# Substitutions in a minibinder against a Bacillaceae nuclease domain

A lone tyrosine sits on a strand of the target site, among aliphatic side chains and scattered charges. The target is a Phage-Barnase-EndoU-ColicinE5/D-RelE like nuclease 3 domain-containing protein from Bacillaceae, possibly a single domain of it. All structures and binding outcomes here are computed predictions, not measurements.

Target sequence: MENKYGENEYIFTTTDPIGREIRLKSSTFYKHITGGDHERTEFIGEEETIKKVIEDPKYILPDDPFDSSNTRERYIDLIDLRSFNTLKVLVVIVDHGTNDYGDIVTIMAKSRLNQESIKGGAVYVRTNKTRS

Starting 75-residue binder: DFFDFFDKEEVEFYEELKSSDDPELKGLYLAFSLEMELRYRNYLRGAPKEADEELKKLLKKIIKEVKKYVKEQNQ

Computed backbone of the complex, before any changes:
Amino acid sequence: MENKYGENEYIFTTTDPIGREIRLKSSTFYKHITGGDHERTEFIGEEETIKKVIEDPKYILPDDPFDSSNTRERYIDLIDLRSFNTLKVLVVIVDHGTNDYGDIVTIMAKSRLNQESIKGGAVYVRTNKTRS
Amino acid sequence: DFFDFFDKEEVEFYEELKSSDDPELKGLYLAFSLEMELRYRNYLRGAPKEADEELKKLLKKIIKEVKKYVKEQNQ
């Protein structure tokens, strides 16, 4: 997929369910995630999928529940990626830093959730909305 | 039906976790609930049996971990 953004431009800026602004930088997506650093090519063309998980995650968890100085959080949901025939657990790591906005740091698709890192509870849990 | 897919033990344990106010069990509820949903939805999509077996083992591991934690709380 062609990168049509400048290196420091944002592919998207959106709002999570708590009302916090979350941004994805072009360099993070094209250089770090899908590019040479991690080569996670399963996310090419999935920018809208990632954005939707930020807007309506199943869970938002602390990245390290035992380190209160850690400003990173995990946005988690089940997603359908074009590259796979099974659902994956999408984990989007967002760093809120000291800013009024969060920056997506990295993105992973896993076959299951690692349970040892969720013992500290959640920042946010989606309430089930009845589909009808 | 979602709950009909799972064993009676799994469903009973899900309800026990859901009703807990213990922060440790709340975390385990989130993991258990997500893995149940993943397992069910992948089954509906015709996912390989090996993937289902791994998720079933994970659910059993969570049940064992909670029983250990509860036992330690009663000491």
């Amino acid at each position: 997929m062609e990168n049509k953004y400048g290196e420091n431009e944002y592919i998207f800026t959106t709002t999570d369910p708590i009302g916090r602004e979350i941004r994805l930088k072009s360099s993070t997506f094209y250089k770090h995630i899908t590019g040479g650093d991690h080569e996670r090519t399963e996310f090419i063309g999935e920018e809208e999928t990632i954005k939707k998980v930020i807007e309506d995650p199943k869970y938002i968890l602390p990245d390290d529940p035992f380190d209160s100085s850690n400003t990173r959080e995990r946005y988690i949901d089940l997603i359908d990626l074009r590259s796979f025939n099974t659902l994956k657990v999408l984990v989007v790591i967002v760093d809120h830093g000291t800013n009024d906005y969060g920056d997506i740091v990295t993105i992973m698709a896993k076959s299951r959730l690692n349970q040892e890192s969720i013992k500290g509870g959640a920042v946010y849990v989606r309430t089930n909305k009845t589909r009808s | 039906d979602f709950f009909d897919f799972f064993d009676k033990e799994e469903v009973e344990f899900y309800e026990e976790l859901k009703s807990s106010d213990d922060p440790e069990l709340k975390g385990l509820y989130l993991a258990f609930s997500l893995e149940m949903e993943l397992r069910y939805r992948n089954y509906l999509r015709g996912a390989p049996k090996e993937a289902d077996e791994e998720l079933k083992k994970l659910l059993k591991k969570i049940i064992k971990e909670v029983k250990k934690y509860v036992k330690e709380q009663n000491q």

The binder's second helix runs from that tyrosine, target Y59, past L78 to the loop bearing L87, while its third helix meets target R112. Each step modifies the baseline, meaning the best design so far.

## Step 1: G27D

Relative to the starting design, G27D strengthens the predicted interaction. Glycine in helix 2 only grazes target I118, whereas aspartate rests against I118 and K119 and hydrogen-bonds to the backbone of G120 and G121. Anchoring this loop apparently outweighs the lost salt bridge between binder E24 and target K119. The substitution is kept.

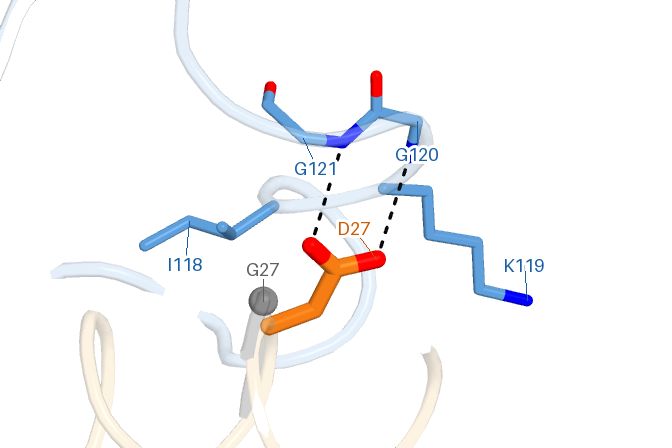
G27D beside target I118, K119, G120 and G121, with the old side chain gray, the new one orange and target residues blue. These views use one predicted model apiece and draw its polar contacts as dashes; the discussion ignores those that don't recur across predictions.

## Step 2: L28Y and L38M

With L28Y and L38M, the binder's modelled hold is stronger. Both lie in helix 2. Position 28, previously without steady contact, now brushes target Q115 and K119, while position 38 retains target L78 and exchanges L87 and R112 for V89. Neither substitution can be credited alone, and both enter the baseline.

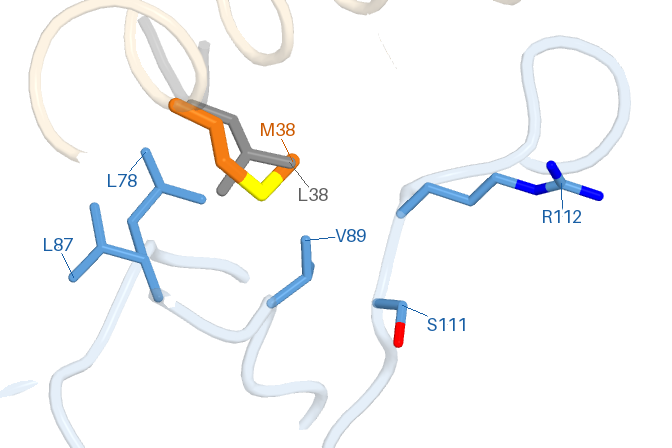
L38M among target L78, L87, V89 and R112.

## Step 3: E37S and R41L

The binder with E37S and R41L is predicted to fall far short of the baseline. These helix 2 substitutions remove a salt bridge to target K58 and replace the arginine lying against target L87. The variant cannot be placed reliably, so its new contacts are unknown.

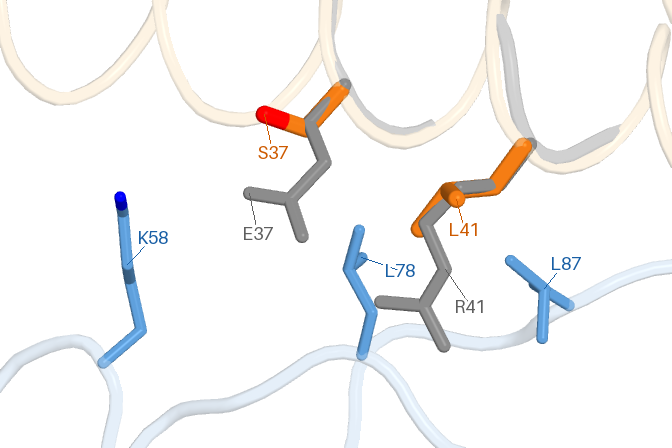
E37S and R41L with target K58, L78 and L87.

## Step 4: L30M

Computed binding after L30M is essentially unchanged. This helix 2 position keeps its packing and backbone hydrogen bond with target Y59, while trading I118 and V125 for L61 and A122. The exchange seems even, and leucine stays.

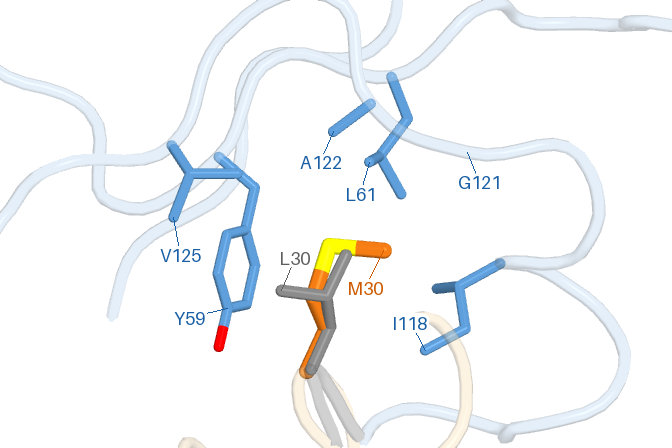
L30M near target Y59, L61, I118, A122 and V125.

## Step 5: L30M and M38F

For L30M with M38F, the prediction is a large loss of affinity. F38 touches target L78, L87 and R112, but the binder shifts, and its E35 and N42 lose hydrogen bonds to the backbone of target L113 and L87. Since L30M alone is neutral on this baseline, the bulky, rigid ring is the likely cause.

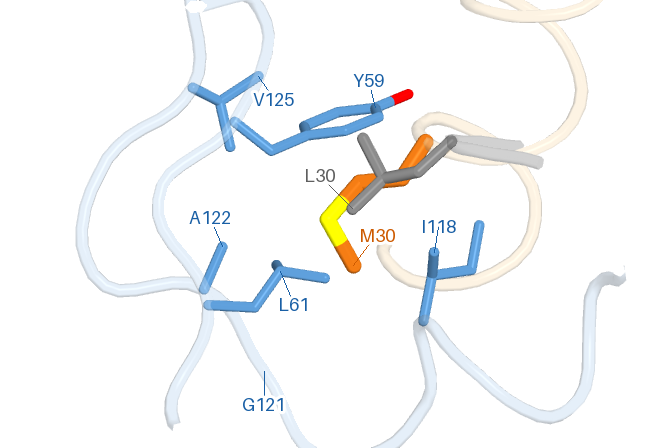
L30M in the double variant, with target Y59, I118, A122 and V125.

## Step 6: L34M and E37R

Compared with the baseline, L34M and E37R make the predicted interaction far weaker. L34 normally nestles from mid-helix 2 among target K58, Y59, L78, V89 and L113, and E37R puts a positive charge where K58 had an acidic partner. Repulsion and disturbed packing are both plausible, but no dependable bound structure emerges to distinguish them.

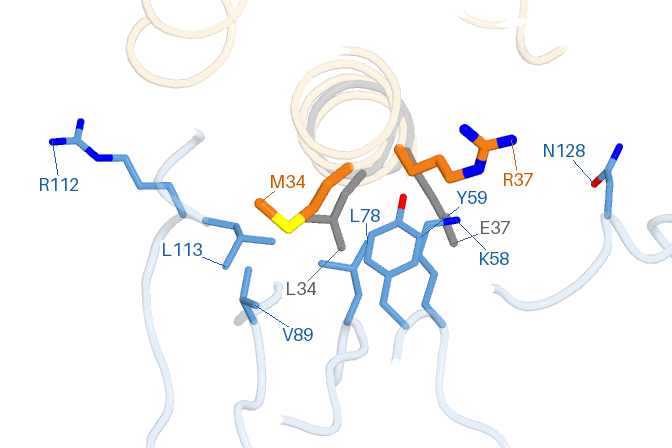
L34M and E37R laid onto the earlier design's pose, near target K58, Y59, L78, V89 and L113.

## Step 7: L58M

In the L58M variant, the expected hold on the target is about the same. Methionine in helix 3 lies against target R112 as leucine does, and the baseline stands.

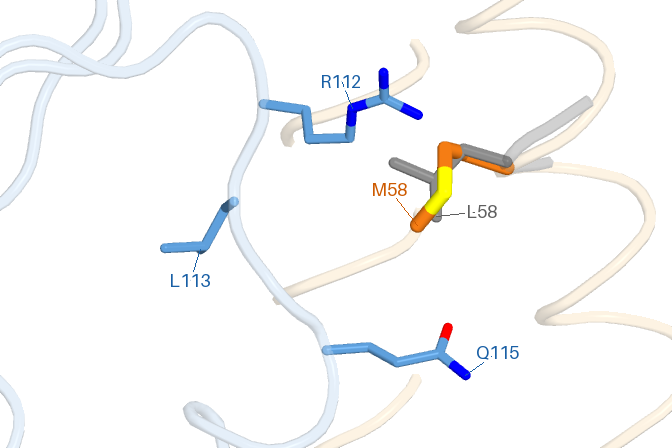
L58M beside target R112, L113 and Q115.

## Step 8: A31I and R45Y

The binder with A31I and R45Y underperforms the baseline in prediction. Within helix 2, I31 adds contact with target I118, while Y45 replaces the salt bridge to target D80 with a hydrogen bond. Binder L30, L34 and E35 also lose contacts. The cost could come from the missing charge, the β-branched isoleucine or both.

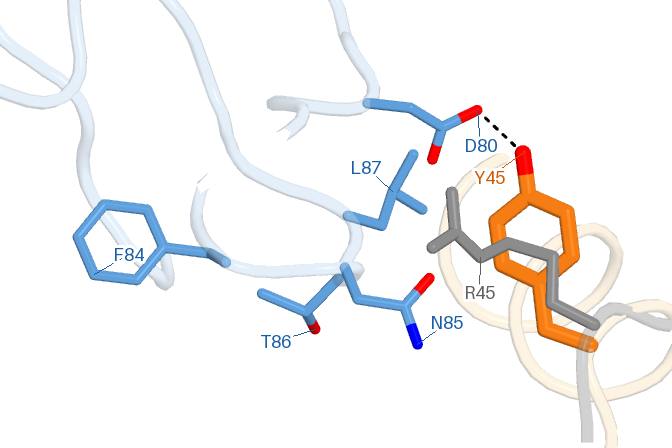
R45Y with target D80, N85, T86 and L87.

## Step 9: I62S

Predicted binding after I62S stays roughly level. Serine in helix 3 hydrogen-bonds to target Q115, which isoleucine scarcely reaches. Gains and losses of contact elsewhere may cancel, and the substitution is not kept.

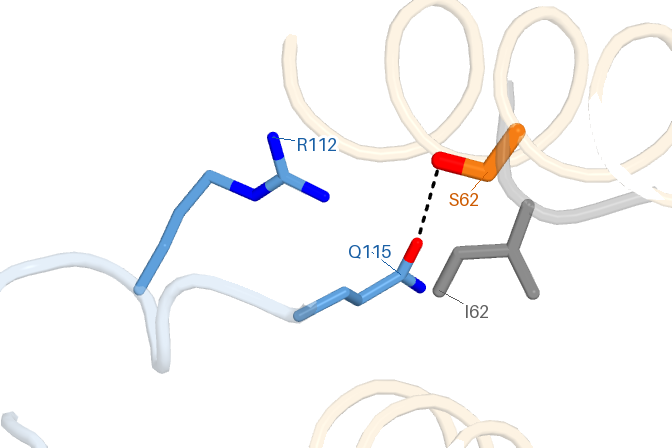
I62S near target R112 and Q115.

## Step 10: A31L

For A31L, the computed outcome is a gain of affinity. Alanine meets only target Q115, whereas leucine also reaches L113 and I118, probably burying more hydrophobic surface. Leucine also suits a helix better than isoleucine, although A31I is not tested alone. L31 joins the baseline.

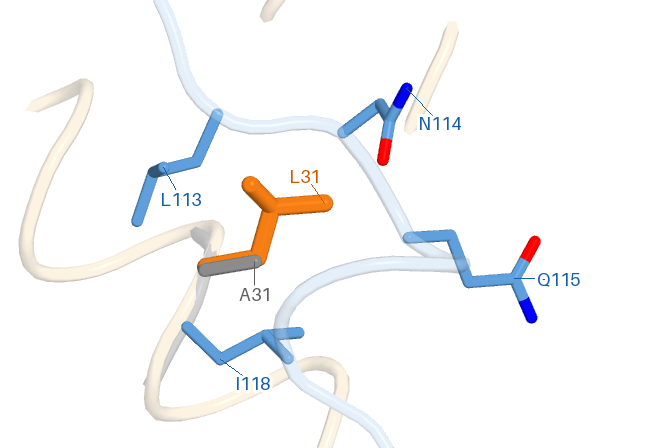
A31L among target L113, N114, Q115 and I118.

## Step 11: D27G and M38F

Relative to the new baseline, D27G and M38F weaken the modelled interaction. Glycine gives up the hydrogen bonds to target G120 and G121. F38 adds target L87, but binder L30, L31 and L34 each lose a hydrophobic partner. Earlier steps suggest that both substitutions could contribute.

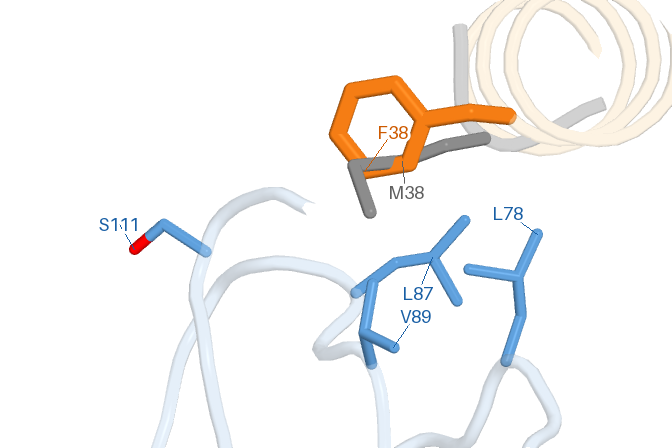
M38F beside target L78, L87, V89 and S111.

## Step 12: L30M

With L30M now beside L31, the binder's predicted hold is weaker. Methionine keeps target Y59 and I118, loses V125, and adds L61, G121 and A122. These broader contacts do not explain the decline, and leucine remains.

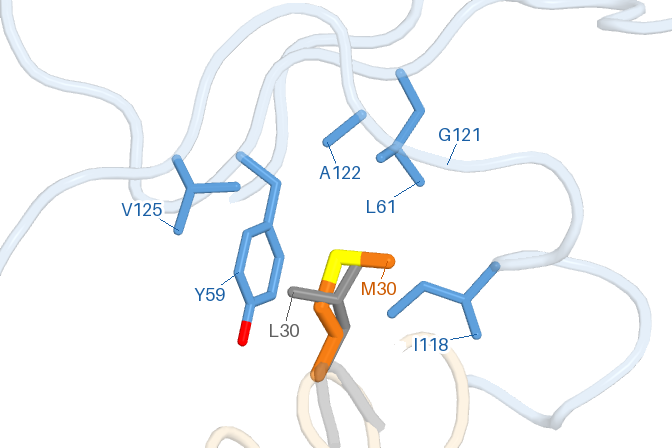
L30M with target Y59, L61, I118, G121, A122 and V125.

## Step 13: A47G and E65L

The binder with A47G and E65L is expected to bind less well than the baseline. Loop position 47 loses its faint contact with target N85 and T86, while position 65 in helix 3 still only skims target Q115. The contacts explain little, though glycine may loosen the loop.

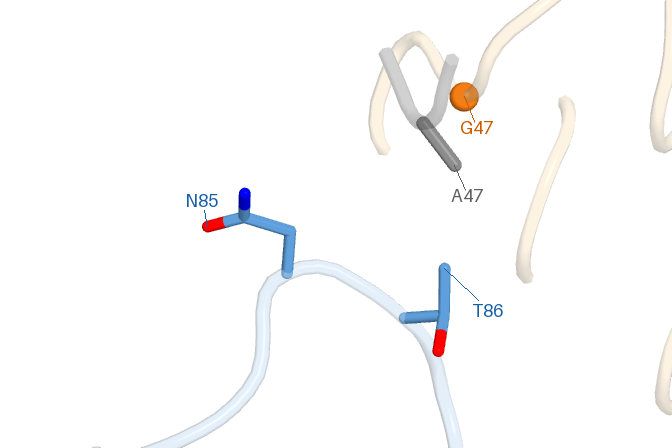
A47G near target N85 and T86.

## Step 14: D27E and R41I

Modelled binding after D27E and R41I is sharply reduced. The longer E27 forms a salt bridge with target K119 and still bonds to G120, but releases G121. I41 remains against target L87, while binder N42 loses target T86. The two effects cannot be separated here.

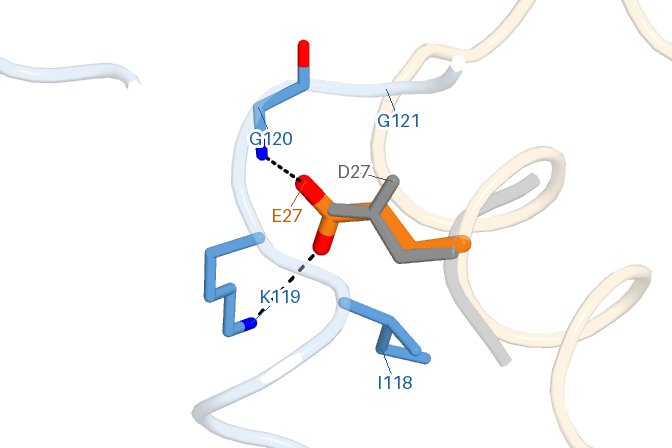
D27E beside target I118, K119, G120 and G121.

## Step 15: N42L

For N42L, a loss of affinity is predicted. Asparagine in helix 2 contacts target T86 and L87 and hydrogen-bonds to the L87 backbone. Leucine preserves only the packing against L87, suggesting that the polar amide matters more here than added hydrophobicity.

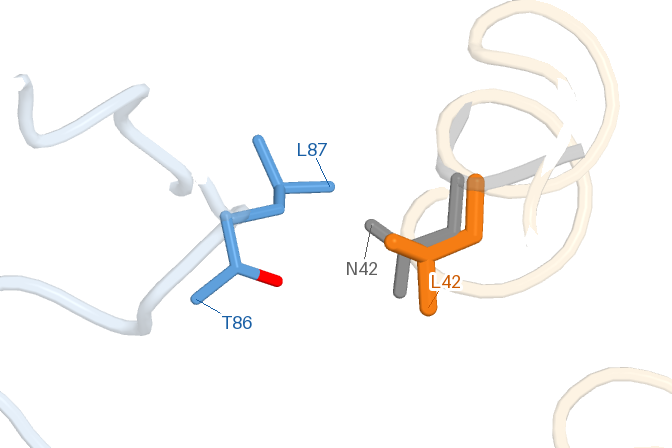
N42L with target T86 and L87.

## Step 16: R41E

Against the baseline, R41E makes the computed interaction much weaker. Glutamate still touches target L87, but binder N42 loses its packing against target T86 and L87. A negative charge may be unwelcome on a surface carrying target D77 and D80. The large losses in the pairs containing R41L and R41I also fit a preference for arginine.

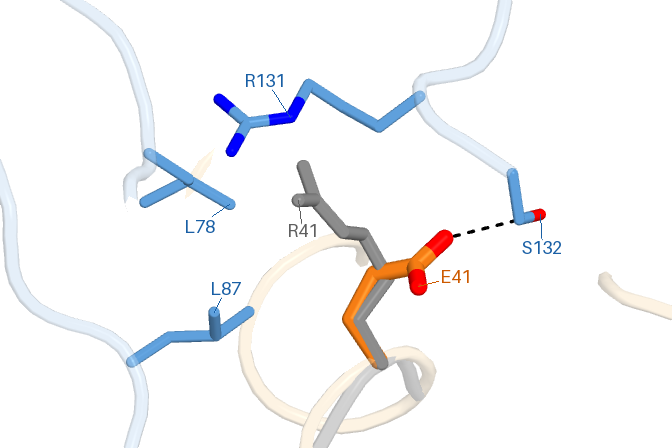
R41E near target L78, L87, R131 and S132.

## Step 17: L30M and L58S

In the variant with L30M and L58S, the predicted hold is stronger. M30 exchanges target V125 for L61 and A122. S58, like the leucine it replaces, makes only glancing contact with target R112, but binder L55 now settles against that arginine. Because L30M alone is unfavorable on this baseline, the gain points to L58S, at least alongside M30; a smaller side chain may let helix 3 seat differently. Both substitutions are kept.

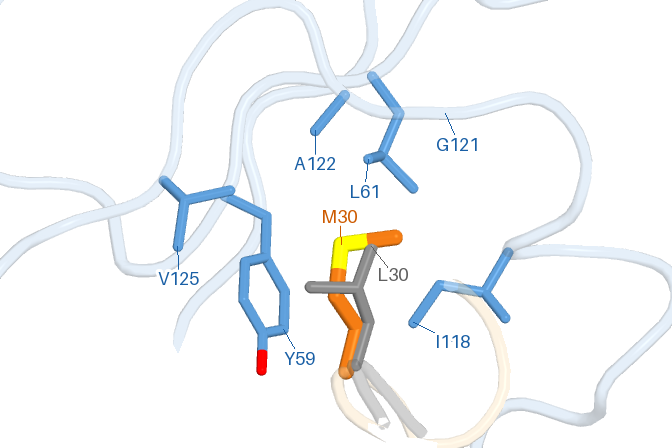
L30M among target Y59, L61, I118, A122 and V125.

## Step 18: E35K and A47Y

The binder with E35K and A47Y trails the baseline by a wide margin in predicted binding. Position 35 in helix 2 loses its light touch on target R112, and binder L31 loses target L113 and N114. Y47, like alanine, hardly engages target N85 and T86. Repulsion between K35 and target R112 is plausible, but neither substitution is isolated.

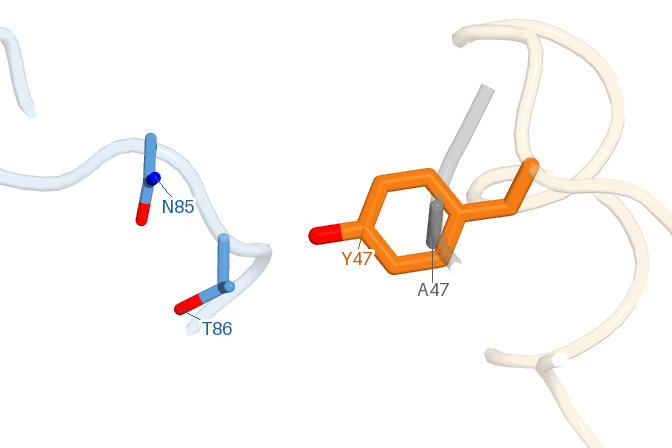
A47Y beside target N85 and T86, with the old binder laid onto the new pose.

## The design with G27D, L28Y, L30M, A31L, L38M and L58S

The best design comes from step 17. It is predicted to bind far better than the start, with a confidently modelled interface.

Final sequence: DFFDFFDKEEVEFYEELKSSDDPELKDYYMLFSLEMEMRYRNYLRGAPKEADEELKKSLKKIIKEVKKYVKEQNQ

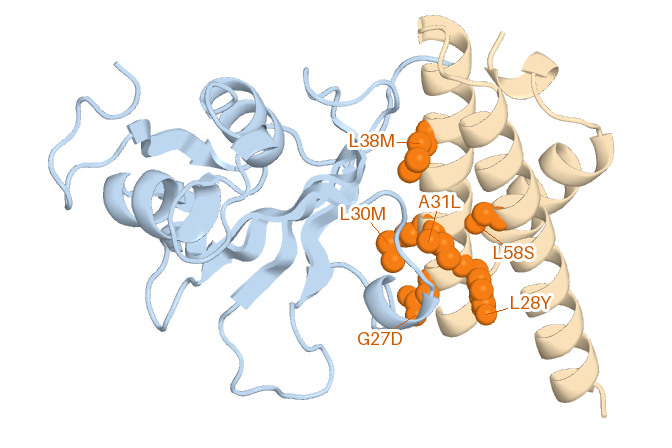
The final complex, with the target pale blue, the binder pale orange and side chains that differ from the start as orange spheres.

## What the target asks of a binder

The predictions favor a helix with an aliphatic center and polar anchors at both ends. Binder L31, L34 and M38 cover target I118, L113, V89 and L78, while position 30 holds target Y59, with leucine or methionine preferred according to context. At one end, binder D27 bonds to the backbone of target G120 and G121; at the other, binder N42 bonds to that of target L87, against which binder R41 also rests. Binder E37 and R45 complement target K58 and D80, although neither is varied alone. On helix 3, serine at 58 is favored together with M30.

The predictions disfavor an acid at 41, leucine at 42 and, probably, phenylalanine at 38. Paired substitutions also caution against positive charge at 35 or 37 and aliphatic replacements at 41. Extra contacts alone do not ensure better predicted binding, so each substitution has to be judged in the design that will carry it.